# Designing a Minibinder Against Sarcosine Oxidase Subunit Gamma

The target is sarcosine oxidase subunit gamma from Nocardiaceae.

Target sequence: MADRLAARSPLAETVLPDSSAVRIVEEPFLAGIDLWVDPSGPGGAAASTELGTELPGPGRVAEGTNTTAIWLGPEEWLIIGAALDPVELEHRLGSAVREHRGAATDVSAQRTSLRLSGSRARDVLAKGCSIDLHPRVFPAGSTVQTMLAMAGMILIACDDTGTDYRILVRSSFARYLAAWLTDAAEEYTDAG

Starting binder sequence: MRRRRSRRREELDEILMEMDEVLDKAARAVFKQIRESGGDSEEGYELLHIIQRLQEFIYELMQ

In silico complex, binder last:
């Protein structure tokens, strides 16, 4: 049990594309808290105070003090943050919302994150994702839960040019999706 | 060279993936019950914690 704190990331030994056309980097060990609360009530206000941002609405993310809040549904958000203690974050959010019929659960092990960037990043996604990702309809701060090939993902647009994305994927599908992305990127990263 | 897993290990991984999906559905159902029943069910919050712990072990086993 104590040795779990030295855990390896799902993709620790995976080689990923690294070119100006397509770059993929794992963002492992994000704290992740699944937050349930009525956003229009005192629980939502308390959660917003803890996070340093109002909870985002449908299809959006919001940047807090040291977290990103990701809308997953009318009363559900995923709260992520780098270099945070997930036990402490769960406690703070849980304490803020529990008396208001909310809940916060540490789900940090549930997913890993892939940062996909480059001039052809959107083209790679288009090979396996049916959602229209054109920046006009999917600008910076947009999020959607959808499929990429055979894996469910939470996709976040990180810029307004379709060249920088965050992909949150279940740990059990991380190697599958990394391989799929590498293969999908091959025609754009092969300079020969 | 591909690494080969034993047939028994592949069967375990498939079952663990199915368990993870069911646990996800269970957690969402428990969240809904907490909201609908007035939110005072200590058993509901405890069950969420147990689900989260079990999912953590599943992910560790699948590494």
């Amino acid at each position: 049990m104590a040795d779990r704190l030295a855990a390896r990331s799902p993709l620790a030994e995976t080689v990923l594309p690294d070119s100006s056309a397509v770059r993929i980097v794992e963002e492992p060990f994000l704290a992740g808290i699944d937050l349930w609360v009525d956003p229009s009530g005192p629980g939502g206000a308390a959660a917003s105070t803890e996070l340093g941002t109002e909870l985002p609405g449908p299809g959006r993310v919001a940047e807090g003090t040291n977290t990103t809040a990701i809308w997953l549904g009318p009363e559900e958000w995923l709260i992520i943050g780098a270099a945070l203690d997930p036990v402490e974050l769960e406690h703070r959010l849980g304490s803020a919302v529990r008396e208001h019929r909310g809940a916060a659960t540490d789900v940090s092990a549930q997913r890993t994150s892939l940062r996909l960037s480059g001039s052809r990043a959107r083209d790679v996604l288009a090979k396996g994702c049916s959602i229209d990702l054109h920046p006009r309809v999917f600008p910076a701060g947009s999020t959607v839960q959808t499929m990429l090939a055979m894996a469910g993902m939470i996709l976040i647009a990180c810029d307004d040019t379709g060249t920088d994305y965050r992909i949150l994927v279940r740990s059990s599908f991380a190697r599958y999706l990394a391989a799929w992305l590498t293969d999908a990127a091959e025609e754009y990263t092969d300079a020969g | 060279m591909r690494r080969r897993r034993s047939r028994r290990r592949e069967e375990l991984d498939e079952i663990l993936m199915e368990m993870d999906e069911v646990l996800d559905k269970a957690a969402r159902a428990v969240f809904k019950q907490i909201r609908e029943s007035g939110g005072d069910s200590e058993e509901g919050y405890e069950l969420l914690h147990i689900i989260q712990r079990l999912q953590e072990f599943i992910y560790e086993l699948m590494q």

Every structure and every binding change described here was computed by a structure prediction model; nothing was measured in a laboratory.

## Y59→V and E60→L

This candidate carries two mutations near the end of the binder's helix 2: Y59→V and E60→L. On this prediction, the pair would make binding no different, so the parent stays as it was. The parent has no settled pose on the target, so its old contacts cannot be read. In the variant, V59 only grazes the target's A109 and S171, and L60 has no lasting contact. Two greasy side chains with so little to press against would be expected to add little.

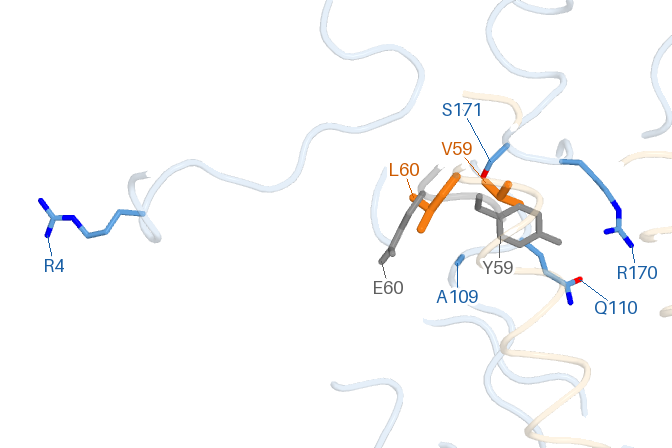
Close-up of Y59→V and E60→L, with the old side chains gray, the new ones orange and the target's residues, including A109 and S171, blue. In every panel, a dashed line is a polar contact in that particular model; a bond that most other predictions lack is treated as absent in the text.

## L48→Q and E56→F

Both mutations lie in helix 2: L48→Q swaps a greasy side chain for a polar one, and E56→F swaps an acid for an aromatic ring. Of the two, the parent and this variant, the better binder of the target is predicted to be the parent, which is kept. Neither design settles into a clear pose, so contacts cannot explain the result.

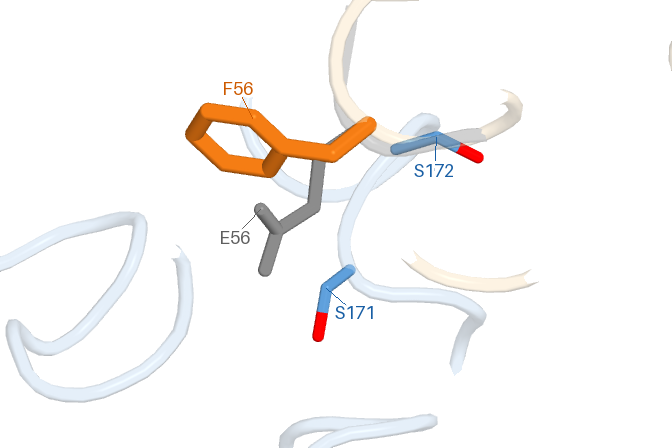
Close-up of E56→F, with the old binder laid onto the new pose and the target's S171 and S172 drawn.

## I34→V and F57→L

I34→V trims a greasy side chain in helix 1, and F57→L replaces an aromatic ring in helix 2 with a smaller greasy group. The computed verdict on the target is a probable impairment, and the parent is retained. Both changes keep the greasy character but reduce size. With no dependable pose before or after, whether that matters at the interface or within the binder remains open.

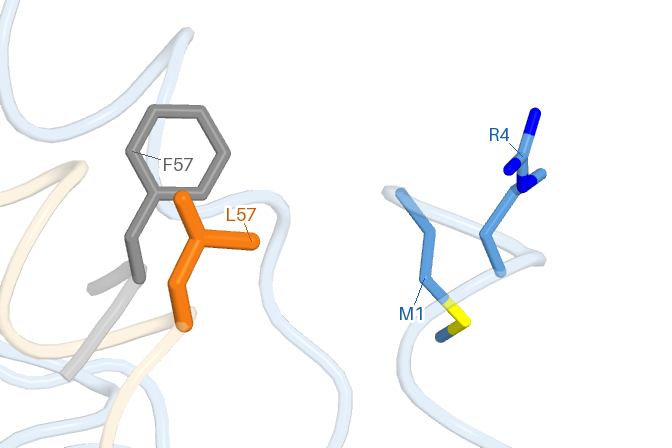
Close-up of F57→L, with the target's M1 and R4 drawn.

## R28→Y, R35→H and Y45→E

Here R28→Y and R35→H alter helix 1, while Y45→E places an acid at the start of helix 2. According to the prediction, this variant binds the target worse than the parent, which carries on unchanged. Two arginines, both positively charged, are gone, but the model gives no reliable contacts for either design. The loss cannot be pinned on any one of the three.

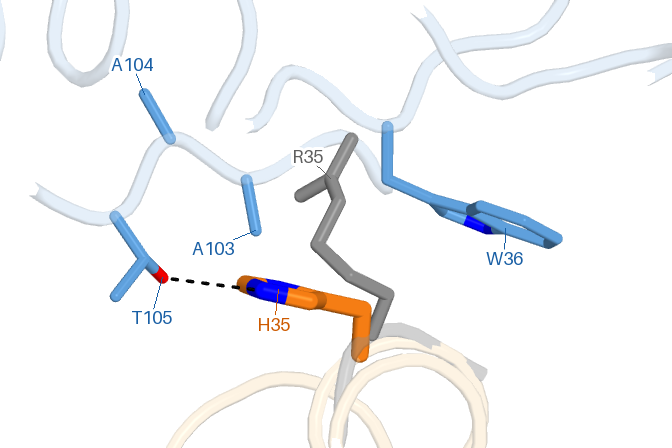
Close-up of R35→H, with the old binder laid onto the new pose and the target's W36, A103, A104 and T105 drawn.

## D24→E, F31→W and Y45→K

D24→E lengthens an acid in helix 1, F31→W enlarges an aromatic side chain in the same helix, and Y45→K puts a positive charge in helix 2. Predicted affinity for this variant goes down, and the parent stays. Once more the poses are too uncertain to show which contacts changed, or which mutation matters.

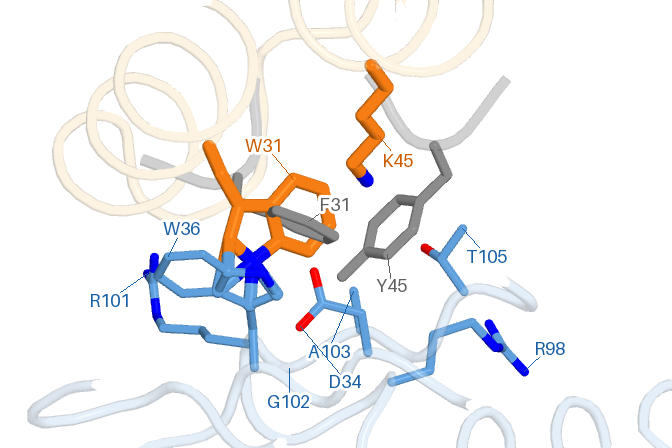
Close-up of F31→W and Y45→K, with target residues including D34, W36, R101 and A103 drawn.

## R2→S, D24→Y and M62→Q

This candidate combines R2→S and D24→Y in helix 1 with M62→Q in helix 2. With these mutations, the hold of the binder on the target is predicted to tighten, and all three are carried into the new parent. A readable pose now appears. Y24 lies against the target's Q110 and R170 and hydrogen-bonds to R111, while S2 and Q62 make no steady contact. A tyrosine offers both a ring and a polar hydroxyl, which may suit this patch, though the trio was not separated.

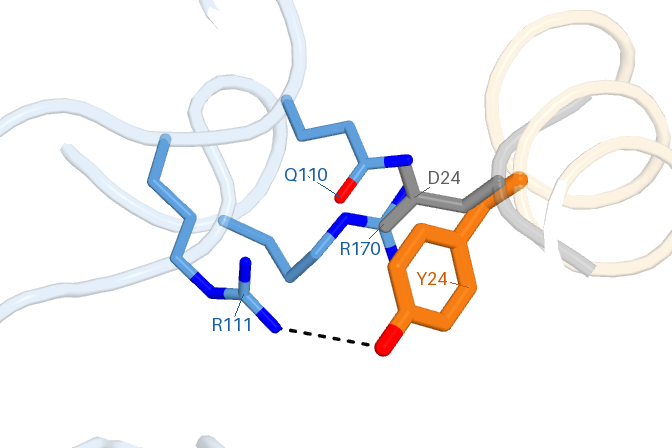
Close-up of D24→Y, with the old binder laid onto the new pose and the target's Q110, R111 and R170 drawn.

## E21→D and Y24→I

Both mutations are in helix 1. On this prediction, E21→D with Y24→I would make binding much weaker, so the parent is kept. In the parent, E21 forms a salt bridge with the target's R170, and Y24 packs against Q110 and R170 and hydrogen-bonds to R111. The variant has no trustworthy pose. Isoleucine has neither a ring nor a hydrogen-bonding group, which probably contributes, but the shortened acid could also play a part.

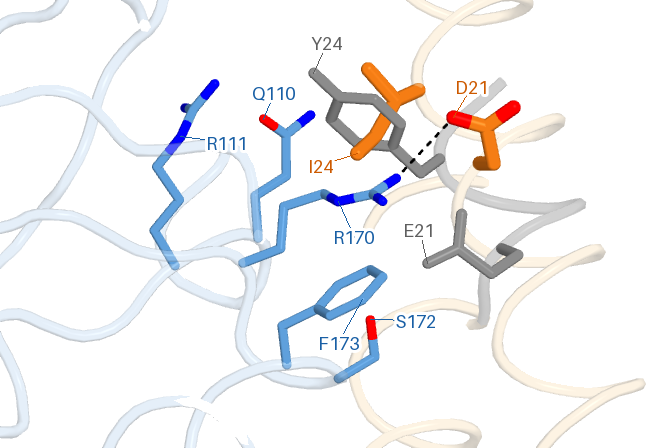
Close-up of Y24→I and E21→D, with the target's Q110, R111, R170, S172 and F173 drawn.

## A27→Y and R35→I

Two more helix 1 positions change: A27→Y and R35→I. Of the two, the parent and this variant, the better binder is predicted to be the variant, by a wide margin, and both mutations are carried forward. A27 merely brushed Q110; Y27 hydrogen-bonds to the target's D34 and packs against V107. R35 had a salt bridge with E75, a hydrogen bond to the backbone of R101 and packing on W36. I35 gives up the polar contacts, keeps W36 and adds A103. The new tyrosine contacts and a greasier fit may together outweigh the lost charge pair.

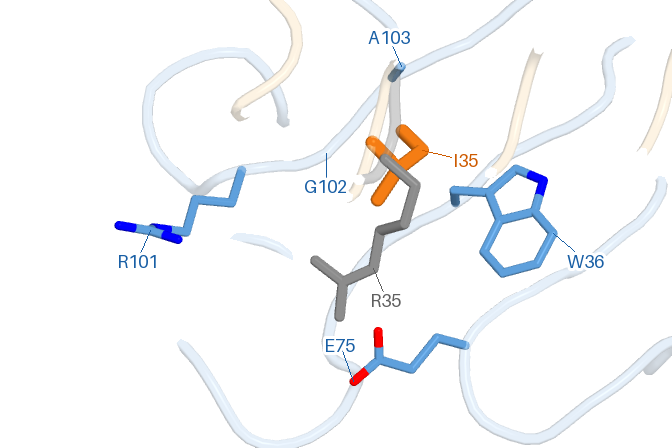
Close-up of R35→I, with the target's W36, E75, R101, G102 and A103 drawn.

## E21→H and Q55→I

E21→H is in helix 1 and Q55→I in helix 2. The computed verdict is a probable impairment, and the parent stays. E21's salt bridge with the target's R170 disappears, and H21 finds no steady contact. I55 still touches the target only lightly, at Q110 and R170. Losing a negative charge opposite an arginine is the likelier cause, though the two mutations were not tested apart.

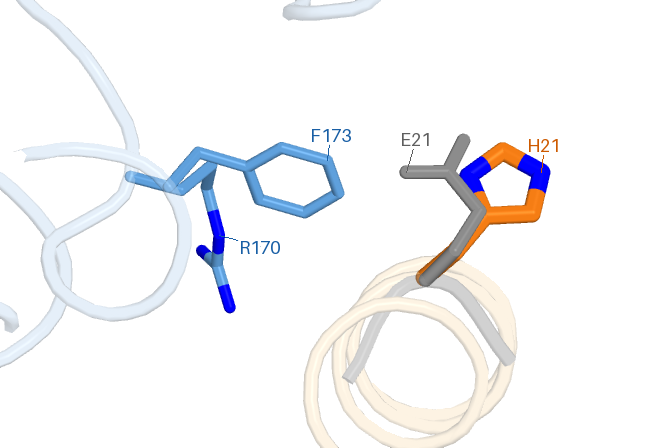
Close-up of E21→H, with the target's R170 and F173 drawn.

## Y24→F, Y59→W and Q62→P

Y24→F removes a hydroxyl in helix 1; Y59→W and Q62→P alter the end of helix 2. According to the prediction, this variant binds the target worse than the parent, which is retained. F24 still packs on Q110 and R170 but loses the hydrogen bond to R111. W59 keeps its packing on P10 and S171. P62 loses all of Q62's steady contacts: packing on S172, a hydrogen bond to that residue's backbone, and another from the binder's own backbone to R175. Fewer polar contacts may explain the drop, but the whole pose also shifts.

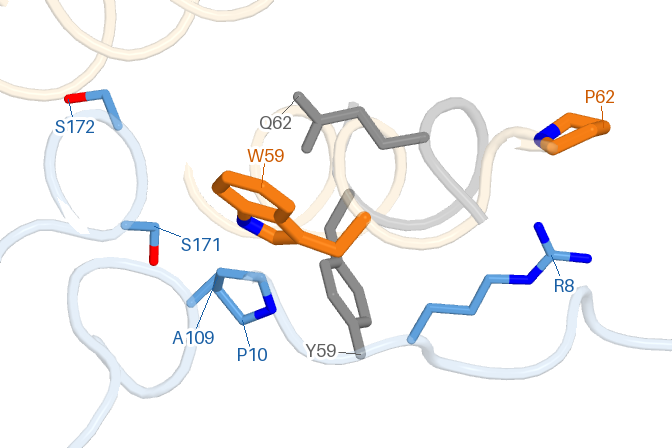
Close-up of Y59→W and Q62→P, with the old binder laid onto the new pose and target residues including R8, P10, S171 and S172 drawn.

## M17→L, Y27→Q and Q63→M

M17→L and Y27→Q fall in helix 1, and Q63→M at the binder's last residue. Predicted affinity for this variant goes down sharply, and the parent is kept. L17 packs on the target's S172 instead of F173 and Y176. Q27 hydrogen-bonds to Q110, giving up Y27's bond to D34 and packing on V107. The binder also shifts, and Y24 loses its bond to R111. Glutamine has no ring to replace tyrosine's packing, a plausible part of a loss that three mutations share.

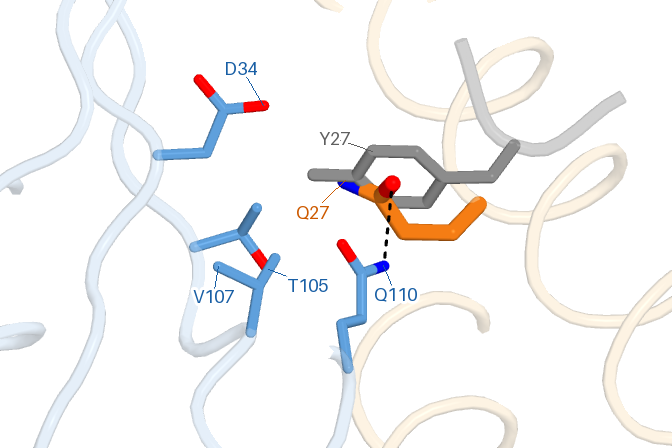
Close-up of Y27→Q, with the target's D34, T105, V107 and Q110 drawn.

## M17→K and E21→D

Both mutations sit in helix 1, one turn apart. With M17→K and E21→D, the hold of the binder on the target is predicted to loosen greatly, so the parent stays. K17 still packs on F173 but trades Y176 for S172, while D21 only grazes R170, where E21 made a salt bridge. The weakened charge pairing is one likely factor; putting a charged lysine where a greasy methionine lay may be another.

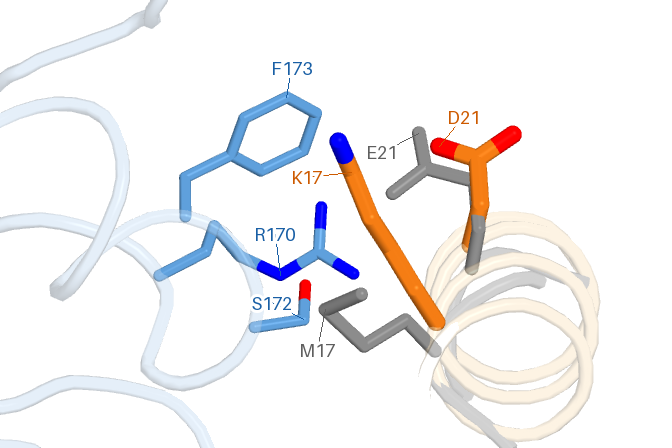
Close-up of M17→K and E21→D, with the old binder laid onto the new pose and the target's R170, S172 and F173 drawn.

## D20→S and I35→G

This candidate changes helix 1 twice, with D20→S and I35→G. On this prediction, binding would become much weaker, and the parent is kept. D20 had a salt bridge with the target's R170 and both a hydrogen bond to and packing on S172; I35 packed on W36 and A103. Serine carries no charge and glycine no side chain, so both anchors are probably weakened, but the variant gives no clear pose to confirm it.

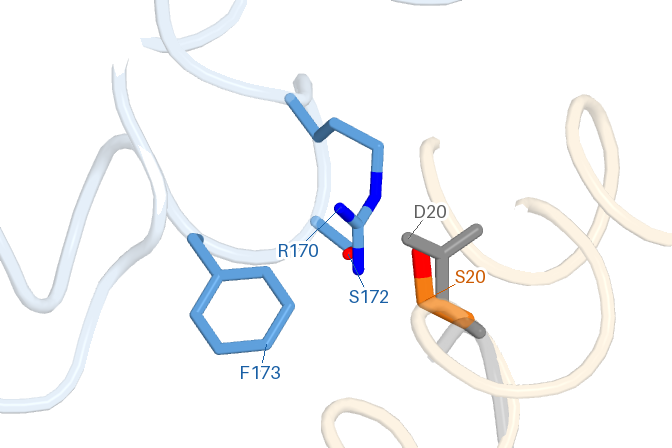
Close-up of D20→S, with the variant laid onto the earlier design's pose and the target's R170, S172 and F173 drawn.

## D20→S and R28→I

D20→S returns, now beside R28→I, also in helix 1. Of the two, the parent and this variant, the better binder is predicted to be the parent, by a wide margin, and it is retained. R28 had formed a salt bridge with the target's E76, and D20 one with R170. Neither replacement is charged, so both pairings would be lost. The variant has no reliable pose, and the separate costs remain unknown.

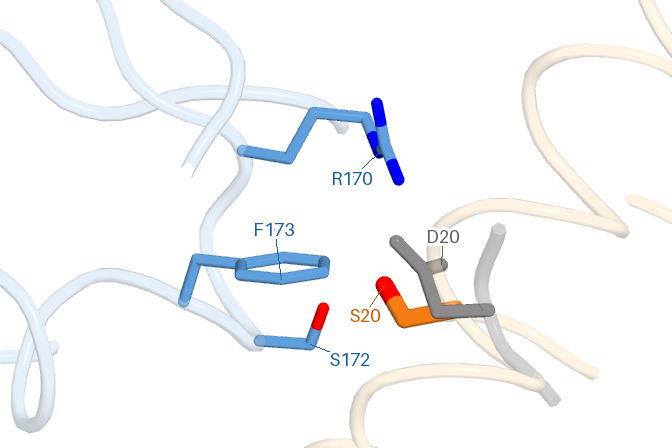
Close-up of D20→S in this second pairing, with the variant laid onto the earlier design's pose and the target's R170, S172 and F173 drawn.

## Y24→D and L48→A

Y24→D restores the starting residue in helix 1, and L48→A shortens a side chain in helix 2. The computed verdict is a probable and large impairment; the parent stays. Y24's packing on Q110 and R170 and its bond to R111 are no longer seen, as the pose is lost. L48 had only brushed T105. Aspartate may pair with arginines, but it lacks a ring to pack, which probably counts here.

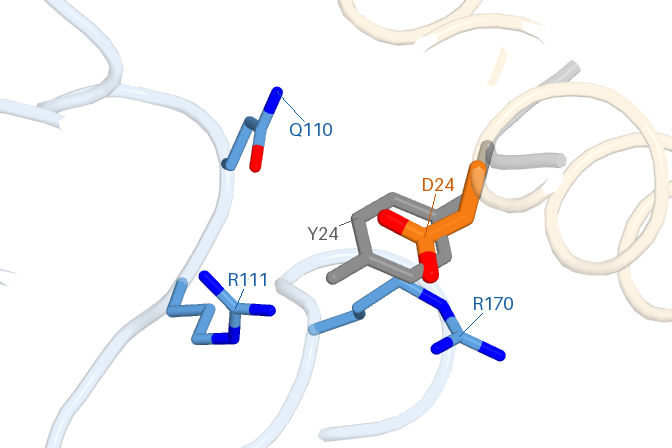
Close-up of Y24→D, with the target's Q110, R111 and R170 drawn.

## Y45→K and Q55→M

Both mutations are in helix 2: Y45→K near its start and Q55→M further along. According to the prediction, this variant binds the target better than the parent, and both are carried forward. K45 loses a faint touch on A103, while M55 now packs on Q110, which Q55 barely reached. In helix 1, K32 gains packing on W36 and I35 on G102. Methionine's greasy side chain may supply the added packing, though the pair was not split.

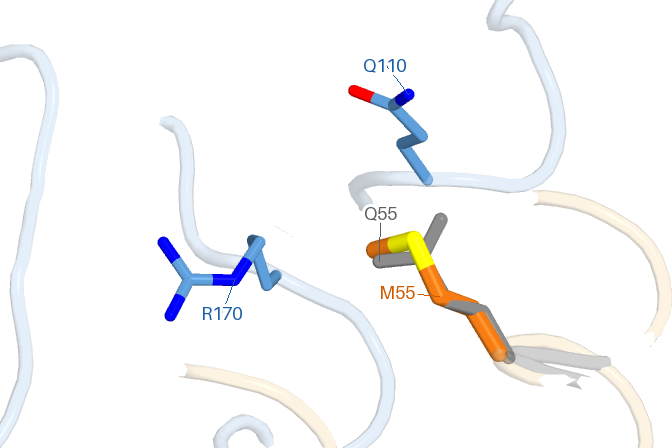
Close-up of Q55→M, with the target's Q110 and R170 drawn.

## E21→D and Y59→K

E21→D is in helix 1 and Y59→K near the end of helix 2. Predicted affinity for this variant goes down, and the parent is kept. D21 retains the salt bridge with R170. K59 packs on A109 and S171 but leaves P10, which Y59 had covered. The missing aromatic ring is a reasonable suspect, although K32 and I35 also lose the packing on W36 and G102 gained in the parent.

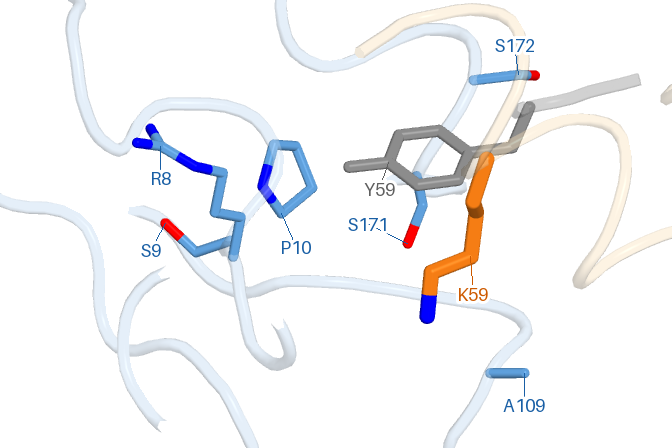
Close-up of Y59→K, with target residues including R8, P10, A109 and S171 drawn.

## The best design

The best design is the parent left standing after that comparison. It carries R2→S, D24→Y, A27→Y, R35→I, Y45→K, Q55→M and M62→Q, and is predicted to bind far better than the start, with a confident modelled interface.

Final binder sequence: MSRRRSRRREELDEILMEMDEVLYKAYRAVFKQIIESGGDSEEGKELLHIIQRLMEFIYELQQ

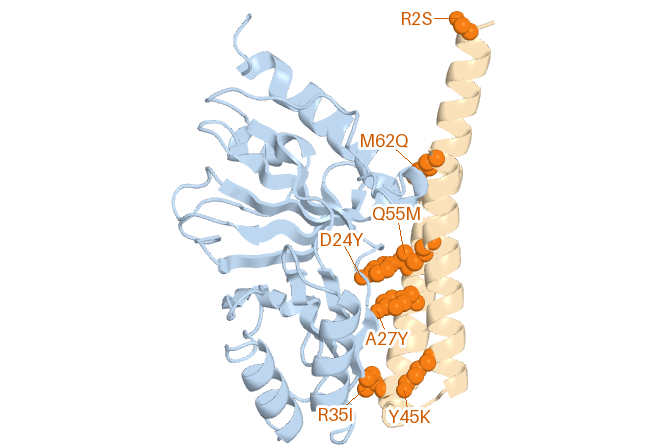
The whole final complex, with the target pale blue, the binder pale orange and the side chains that differ from the start shown as orange spheres.

## What this target wants from a binder

The predictions favor a helix 1 that carries most of the interface. Near the target's R170, they favor acids at positions 20 and 21. Both sets containing D20→S fare far worse, and E21→H also accompanies a loss. E21→D appears only in losing sets, yet once keeps its salt bridge, so glutamate's advantage is less certain.

Position 24 favors tyrosine, which combines packing on Q110 and R170 with a bond to R111; isoleucine, phenylalanine and aspartate all appear in weaker predicted variants. Position 27 also favors tyrosine, facing D34 and V107. At 35, a greasy isoleucine suits W36 and A103, even at the cost of arginine's salt bridge. Position 17 favors methionine against F173 and Y176, and R28 is best left to pair with E76.

Helix 2 adds support: methionine at 55 over Q110, tyrosine at 59 against P10 and S171, and glutamine at 62 near S172 and R175. The evidence is thinner here, since each mutation had company.

What to avoid, on these predictions, is removing charge opposite R170 or E76, or stripping the rings from positions 24 and 27.